Fitting a minibinder to a nuclear transport factor 2 family protein

A leucine near the end of a helix offers a greasy foothold on our target, a nuclear transport factor 2 family protein from Pseudoalteromonas. Facing it is a 63-residue minibinder with a helix and three strands. All structures and changes in binding here are computed predictions, unchecked by experiment.

Target: MTRLLFIFISSILTFTTFTTSAKEFNTPQEAVGTYITGVTLGIGKNIEMAFQKTATIQYFDERGQYQIFGRDQFMQRIDTGNKWAAKVEITNLLITENVANATVEFTWGKEKQHGYVDYINLIFDGEQWQITSKVAQYISRQPNQ

Starting binder: DEDEDELAEALAEILEDNGLIVVPISLRDQDGDTYYYFFVYRDDDDGDEYTIFYFAYVKKADR

That leucine is target Leu41, which binder Ile21, Val23 and Tyr41 rest against, while binder Ser26 pairs backbones with target Ile90. Below, mutated residues always belong to the binder, and the partners they touch belong to the target.

The first mutant, I21A+I52F, changes isoleucines lying against target Leu41 and Thr34. It ranks level with the start, which remains the current lead. The pose shifts, with Ala21 only grazing Leu41 and Phe52 finding target Phe25, so a loss and a gain may cancel.

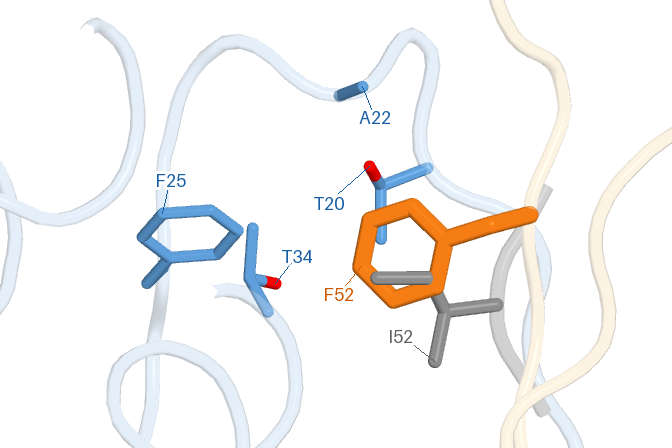
I52F near target Phe25 and Thr34, with the old side chain gray, the new one orange and target residues blue. These views use one predicted model apiece and draw its polar contacts as dashes; the text counts only contacts that most of the models share.

I52F+F55I+A56L alters the third strand, where Ile52 meets target Thr34, Phe55 has no stable partner and Ala56 brushes Ile12. This ranks better and becomes the current lead. In a shifted pose, Ile55 reaches target Glu30 and binder Tyr54 reaches Thr17. Phe52 and Leu56 touch little, so the benefit may lie in reseating the strand.

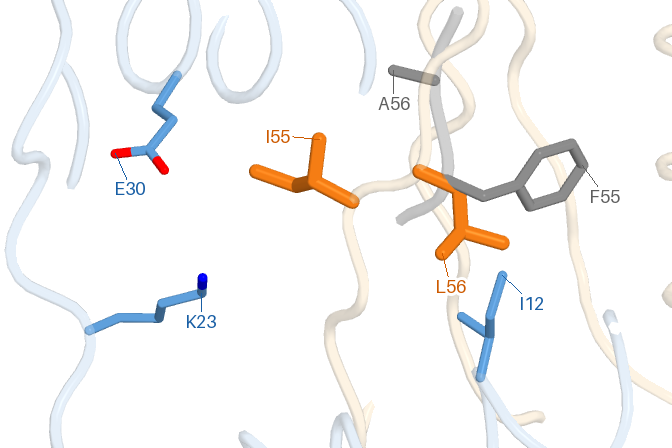
F55I+A56L near target Ile12, Lys23 and Glu30, with the old binder overlaid on the new pose.

F53L removes a ring that skims target Phe18. The ranking holds steady, and the mutation is dropped. Leu53 has no lasting contact, and as the pose moves, binder Tyr41 gains Ile43 while Tyr54 loses Thr17, perhaps an even trade.

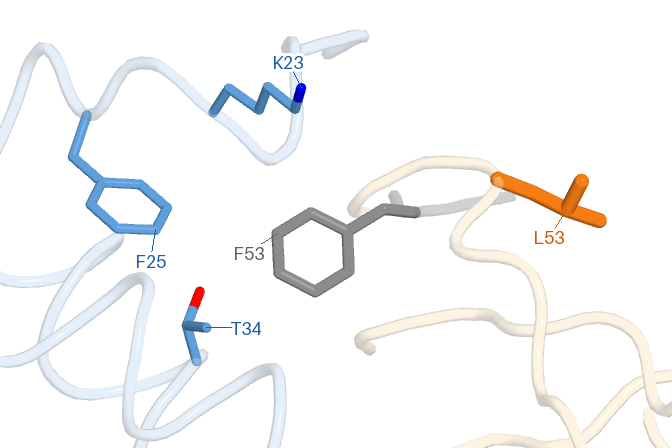
F53L with target Lys23, Phe25 and Thr34.

In R28V+Q30D+F39Y+Y50F, the old residues contact target Ile90, Leu94 and Ile95, Gly33 and Thr37, and Leu41 and Ile43, respectively. The mutant ranks far worse. No reliable pose emerges, so contacts cannot identify the cause.

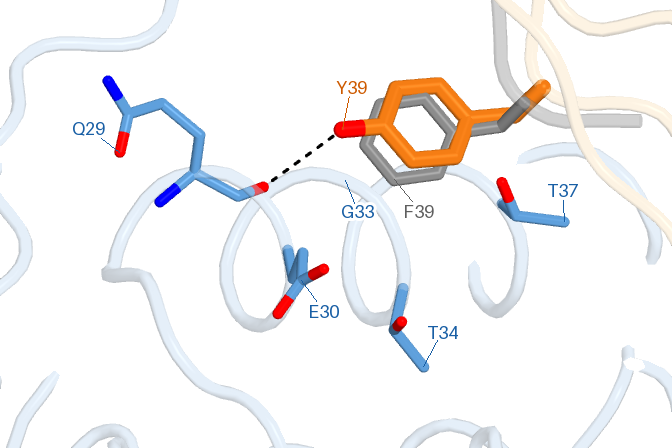
F39Y near target Glu30, Gly33 and Thr37.

S26K+A61P replaces the serine paired with target Ile90 and a loop alanine without a regular partner. It ranks better and takes over as the current lead. Lys26 keeps the backbone bond and lies along target Glu89, where its length and positive charge plausibly help. The pose also shifts: Pro61 brushes Phe15, binder Tyr57 gains Phe18, and Tyr54 leaves Thr17.

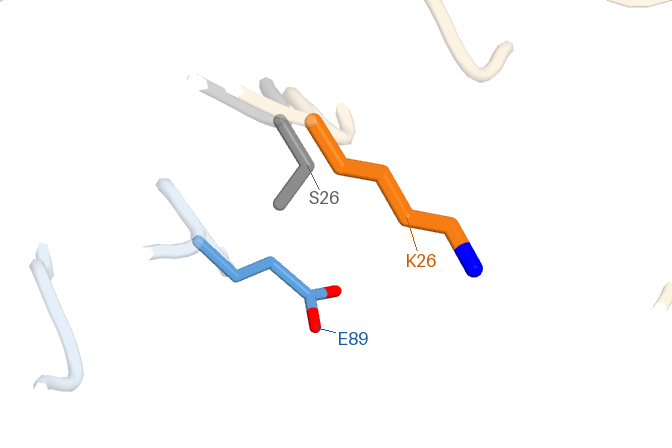
S26K beside target Glu89, with the old binder overlaid on the new pose.

Y37N+L56V shortens a tyrosine hydrogen-bonded to target Gln29 and a leucine resting on Thr19. The pair ranks worse. Asn37 hardly reaches Gln29, Val56 loses contact, and the shifted binder gives up packing from Leu27 and Tyr57. Lost reach is a possible cause.

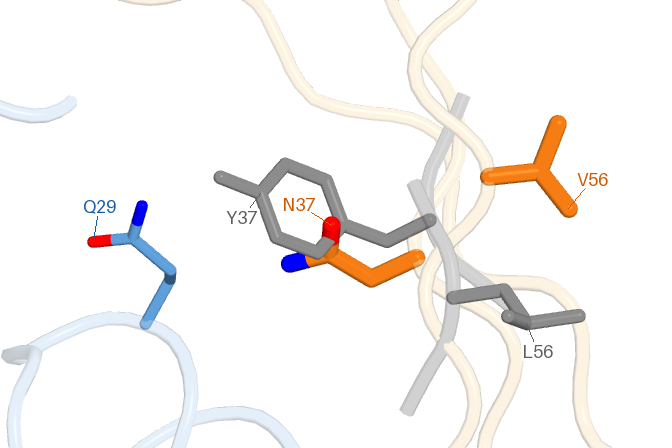
Y37N+L56V with target Gln29, the old binder overlaid on the new pose.

V58L lengthens a side chain sitting against target Phe15 and Thr17. On its own it ranks better, giving a new current lead. Leu58 settles on target Leu13, and this hydrophobic match seems to outweigh a lost hydrogen bond from binder Tyr37 to Gln29.

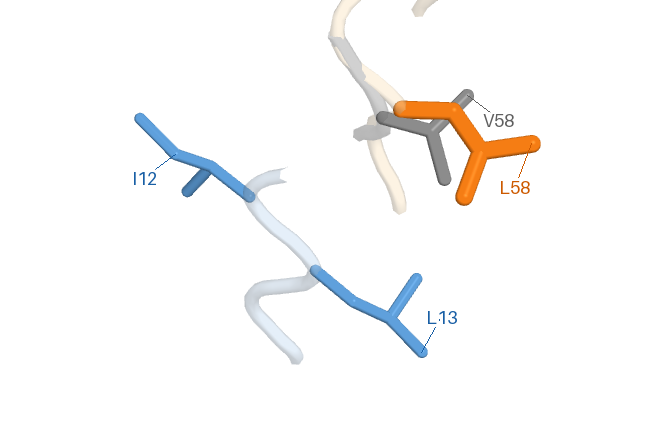
V58L near target Ile12 and Leu13, with the old binder overlaid on the new pose.

Next comes V23T+L27F+F39H+Y57S. Val23 covers target Thr37 and Leu41, Leu27 meets Gln29 and Ile90, Phe39 covers Gly33 and Thr37, and Tyr57 grazes Ile12 and Thr14. The result ranks far worse and has no trustworthy pose. Added polarity against the target helix is one untested explanation.

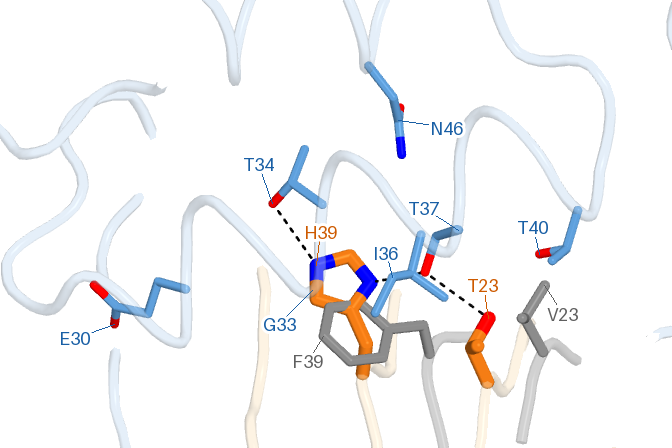
V23T+F39H near target Gly33, Ile36 and Thr37.

Y50K+Y54V removes one ring from target Leu41 and Ile43 and another from Thr17. It ranks far worse. Neither replacement holds a contact, and binder Arg28 loses its backbone bond to Leu93. Lysine is probably a poor substitute for a ring on that greasy patch.

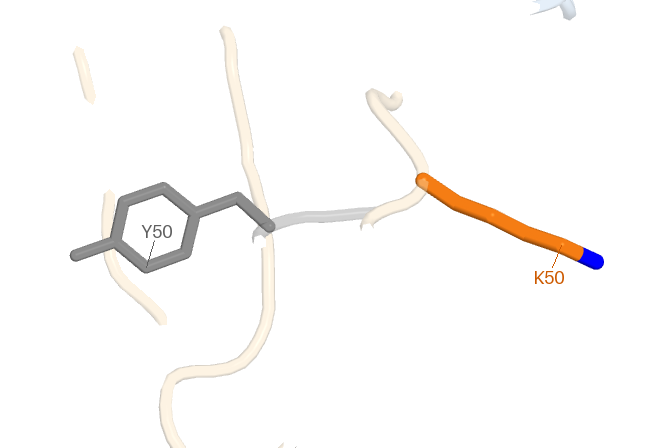
Y50K, with the old binder overlaid on the new pose.

R28I+F39W+F53L+Y57E changes Arg28, backbone-bonded to target Ile90 and Leu93, Phe39 over Gly33 and Thr37, and residues that skim Phe18, Ile12 and Thr14. Ranking better, it becomes the current lead. Trp39 extends to target Glu30, while Glu57 pairs backbones with Thr16 and leans on Phe18. Ile28 keeps the Ile90 bond, Leu53 touches little, and the binder helix gains packing. Glycine's lack of a side chain may leave room for tryptophan, though no mutation is isolated here.

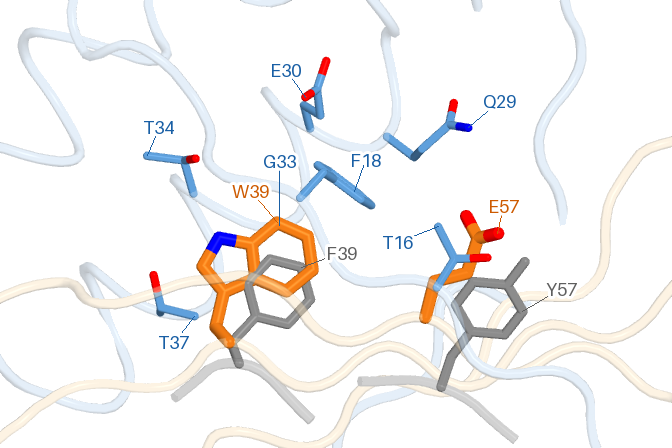
F39W+Y57E among target Thr16, Phe18, Glu30, Gly33 and Thr37.

Q30H+Y41F+L53F+K59M alters Gln30, lying along target Leu93 to Ile95, Tyr41, hydrogen-bonded to Thr37 and Asn46, Leu53, grazing Thr19, and Lys59, backbone-paired with Thr14. This mutant ranks far worse. It adopts a different pose, where His30 and Phe53 find new partners but Met59 has none. Phe41 retains some packing without the hydrogen bonds, suggesting that the hydroxyl matters.

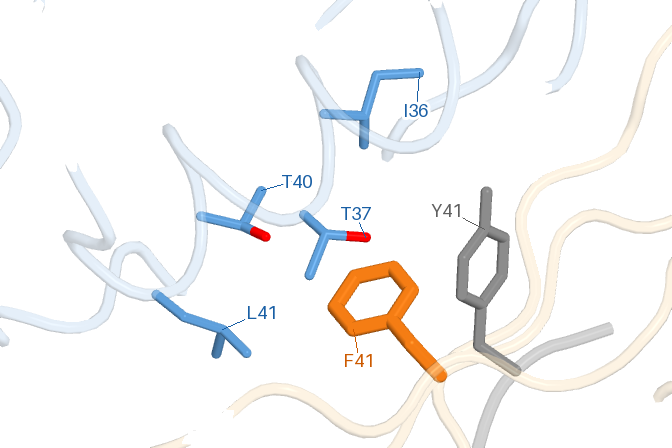
Y41F near target Thr37 and Leu41, with the old binder overlaid on the new pose.

With E4Q+L7F+F52E+L56M, the affected contacts are a light touch on target Leu13 and packing against Ile9 and Ile12, Thr20, and Thr17. The ranking is far worse. Phe7 moves to Leu13 and Phe15 and Met56 keeps Thr17, but Gln4 and Glu52 sit idle, and binder Ile14 and Tyr37 lose packing. Trading a ring for a charge may contribute.

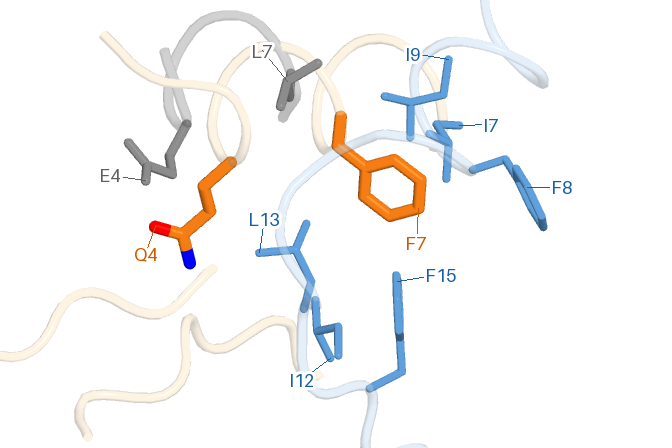
E4Q+L7F near target Ile9, Ile12, Leu13 and Phe15.

K26S+I28T+F52T+I55A shrinks residues that meet target Glu89, Ile90, Thr20 and Phe18. It too ranks far worse. Thr28 adds contacts, but Ser26 leaves Glu89, Thr52 leaves Thr20, and binder Ala55 and Glu57 lose their backbone bonds. Larger side chains may help hold the third strand in place.

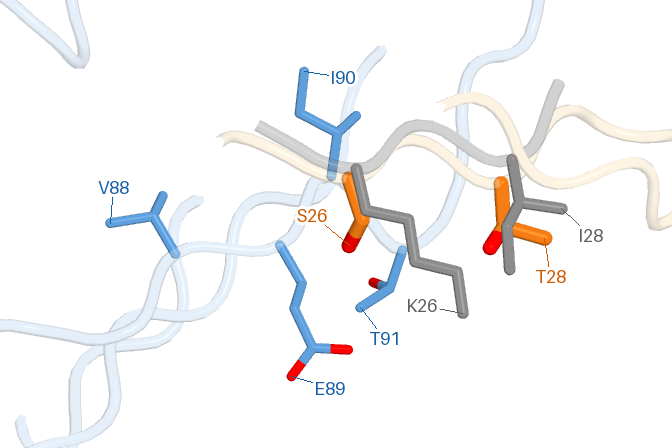
K26S+I28T along target Val88, Glu89, Ile90 and Thr91.

In L11I+I21V+Y50H+L58G, Leu11 only brushes target Leu5 and Phe15, Ile21 and Tyr50 share Leu41, and Leu58 nestles among Ile9, Leu13 and Phe15. The combination ranks far worse. It cannot be placed with confidence, perhaps because so much hydrophobic surface disappears at once.

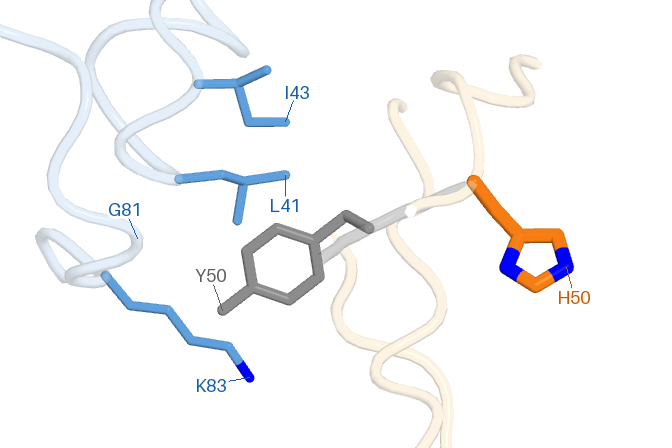
Y50H overlaid on the earlier pose, near target Leu41, Ile43, Gly81 and Lys83.

I28R+Q30D+Y37H+K60L changes Ile28, backbone-paired with target Ile90, Gln30 along Leu93 to Ile95, Tyr37 on Phe18, and Lys60, just touching Leu13. It ranks better and is the new current lead. Arg28 forms a salt bridge with Glu89 and rests on Thr91, Asp30 disengages, His37 keeps Phe18, and Leu60 skims Ile12. Binder Glu9 also bridges to Lys87, and Lys26 adds a backbone bond to Val88. Charge pairing plausibly repays the lost contacts.

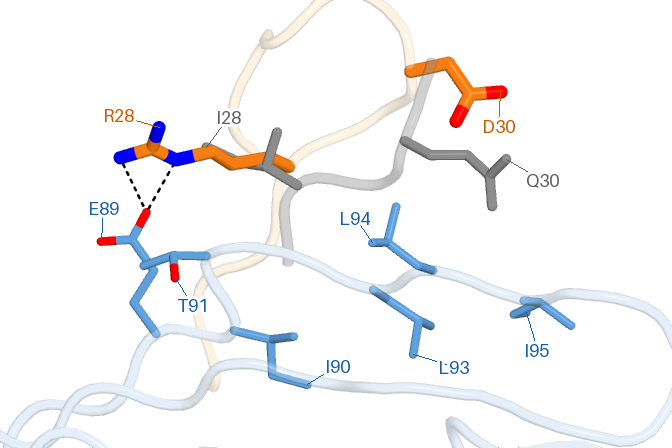
I28R+Q30D near target Glu89, Thr91 and Leu94.

Y50R+L53E+Y54D+I55L replaces the tyrosine on target Leu41 and Ile43, residues grazing Thr19 and Phe18, and the isoleucine paired with Phe18. This one ranks worse. Arg50 bonds to the target backbone but sits near positive Lys83, and the other new residues hold no contact. Repulsion and a loosened strand could both be responsible.

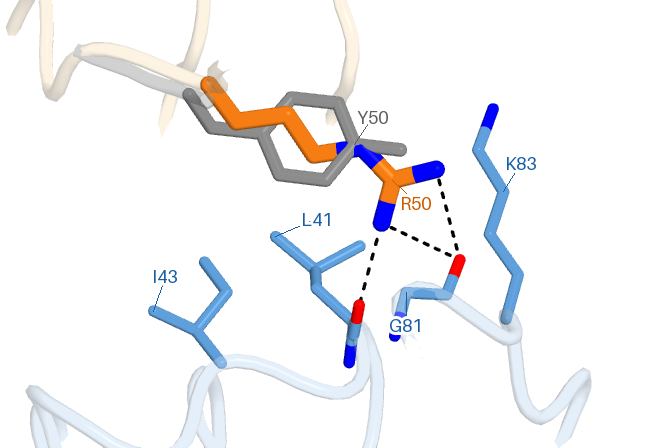
Y50R among target Leu41, Ile43, Gly81 and Lys83.

L7I+K26M swaps a leucine against target Leu5 and Phe8 and the lysine beside Glu89. A worse ranking follows. Met26 preserves the lysine's contacts without its charge, while Ile7 comes away and binder Glu9 loses its salt bridge, hinting at a less well seated helix.

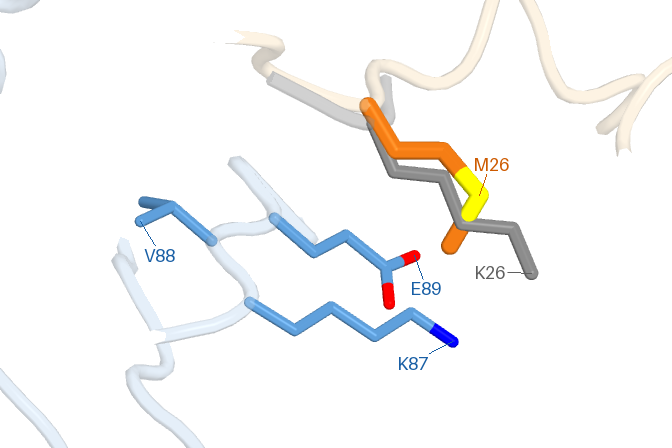
K26M beside target Lys87, Val88 and Glu89.

L7E+I21H+K26L+L58I revisits those positions, along with Ile21 on target Leu41 and Leu58 on Leu13. It ranks far worse. Leu26 and Ile58 keep their partners and His21 adds a hydrogen bond to Lys83, but Glu7 detaches. Binder Glu9 and Arg28 lose their salt bridges, although Asp5 gains one. A charge probably suits target Leu5 and Phe8 poorly.

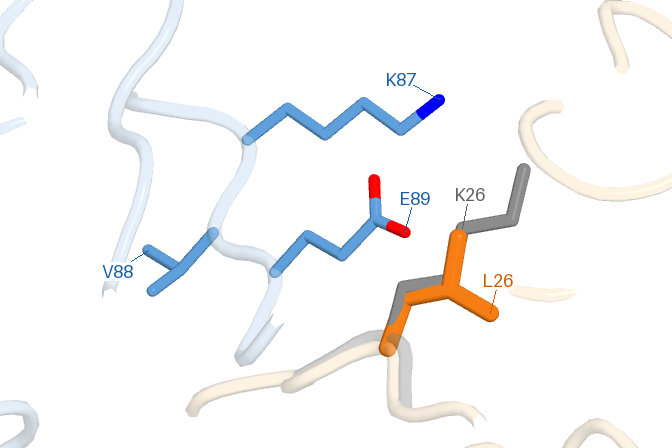
K26L beside target Lys87, Val88 and Glu89.

Y41V trims the tyrosine that hydrogen-bonds to target Thr37 and Asn46 and covers Leu41 and Ile43. The single mutation ranks worse. Val41 scarcely reaches Leu41, and binder Trp39 loses Thr37, so the tyrosine appears both to grip the target and to support its neighbor.

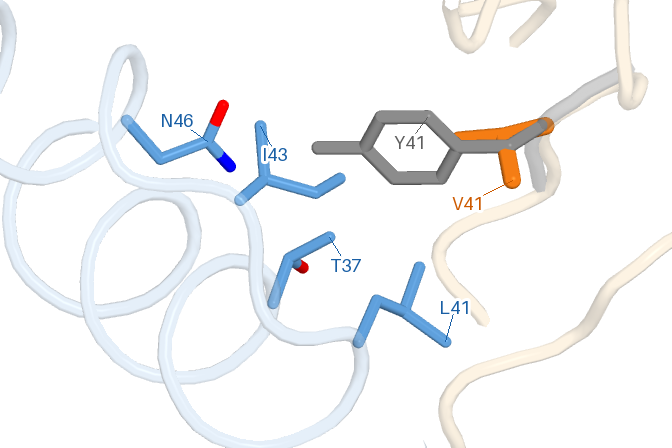
Y41V near target Thr37, Leu41, Ile43 and Asn46.

The best design overall is the one produced by I28R+Q30D+Y37H+K60L. It ranks far better than the start, with a confidently predicted interface. Arg28 is restored, leaving the net changes S26K+Q30D+Y37H+F39W+I52F+F53L+F55I+A56L+Y57E+V58L+K60L+A61P.

Final binder: DEDEDELAEALAEILEDNGLIVVPIKLRDDDGDTYYHFWVYRDDDDGDEYTFLYILELKLPDR

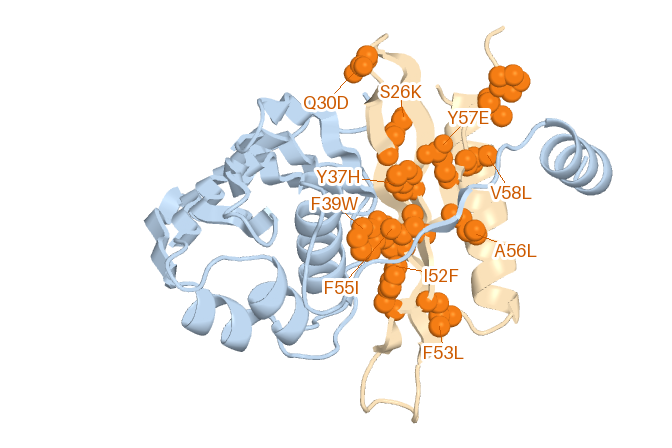
The final complex, with the target pale blue, the binder pale orange and side chains that differ from the start as orange spheres.

The predictions favor a hydrophobic cover for the target helix: aliphatic binder Ile21 and Val23 and aromatic Tyr41 and Tyr50 around target Leu41, with a broad ring at binder position 39 over Gly33. Along target Lys87 to Thr91, they favor backbone pairing through binder Lys26, greasy packing from Ile25 and Leu27, and complementary charges from Glu9 and Arg28. The target's hydrophobic N-terminal stretch suits binder Leu7, Phe52, Ile55 and Leu58.

Single mutations support Tyr41 and Leu58 directly, while the rest is inferred from contacts and combined changes. On that evidence, the predictions argue against shrinking these anchors, putting charges on the greasy patches, or placing a positive side chain beside target Lys83.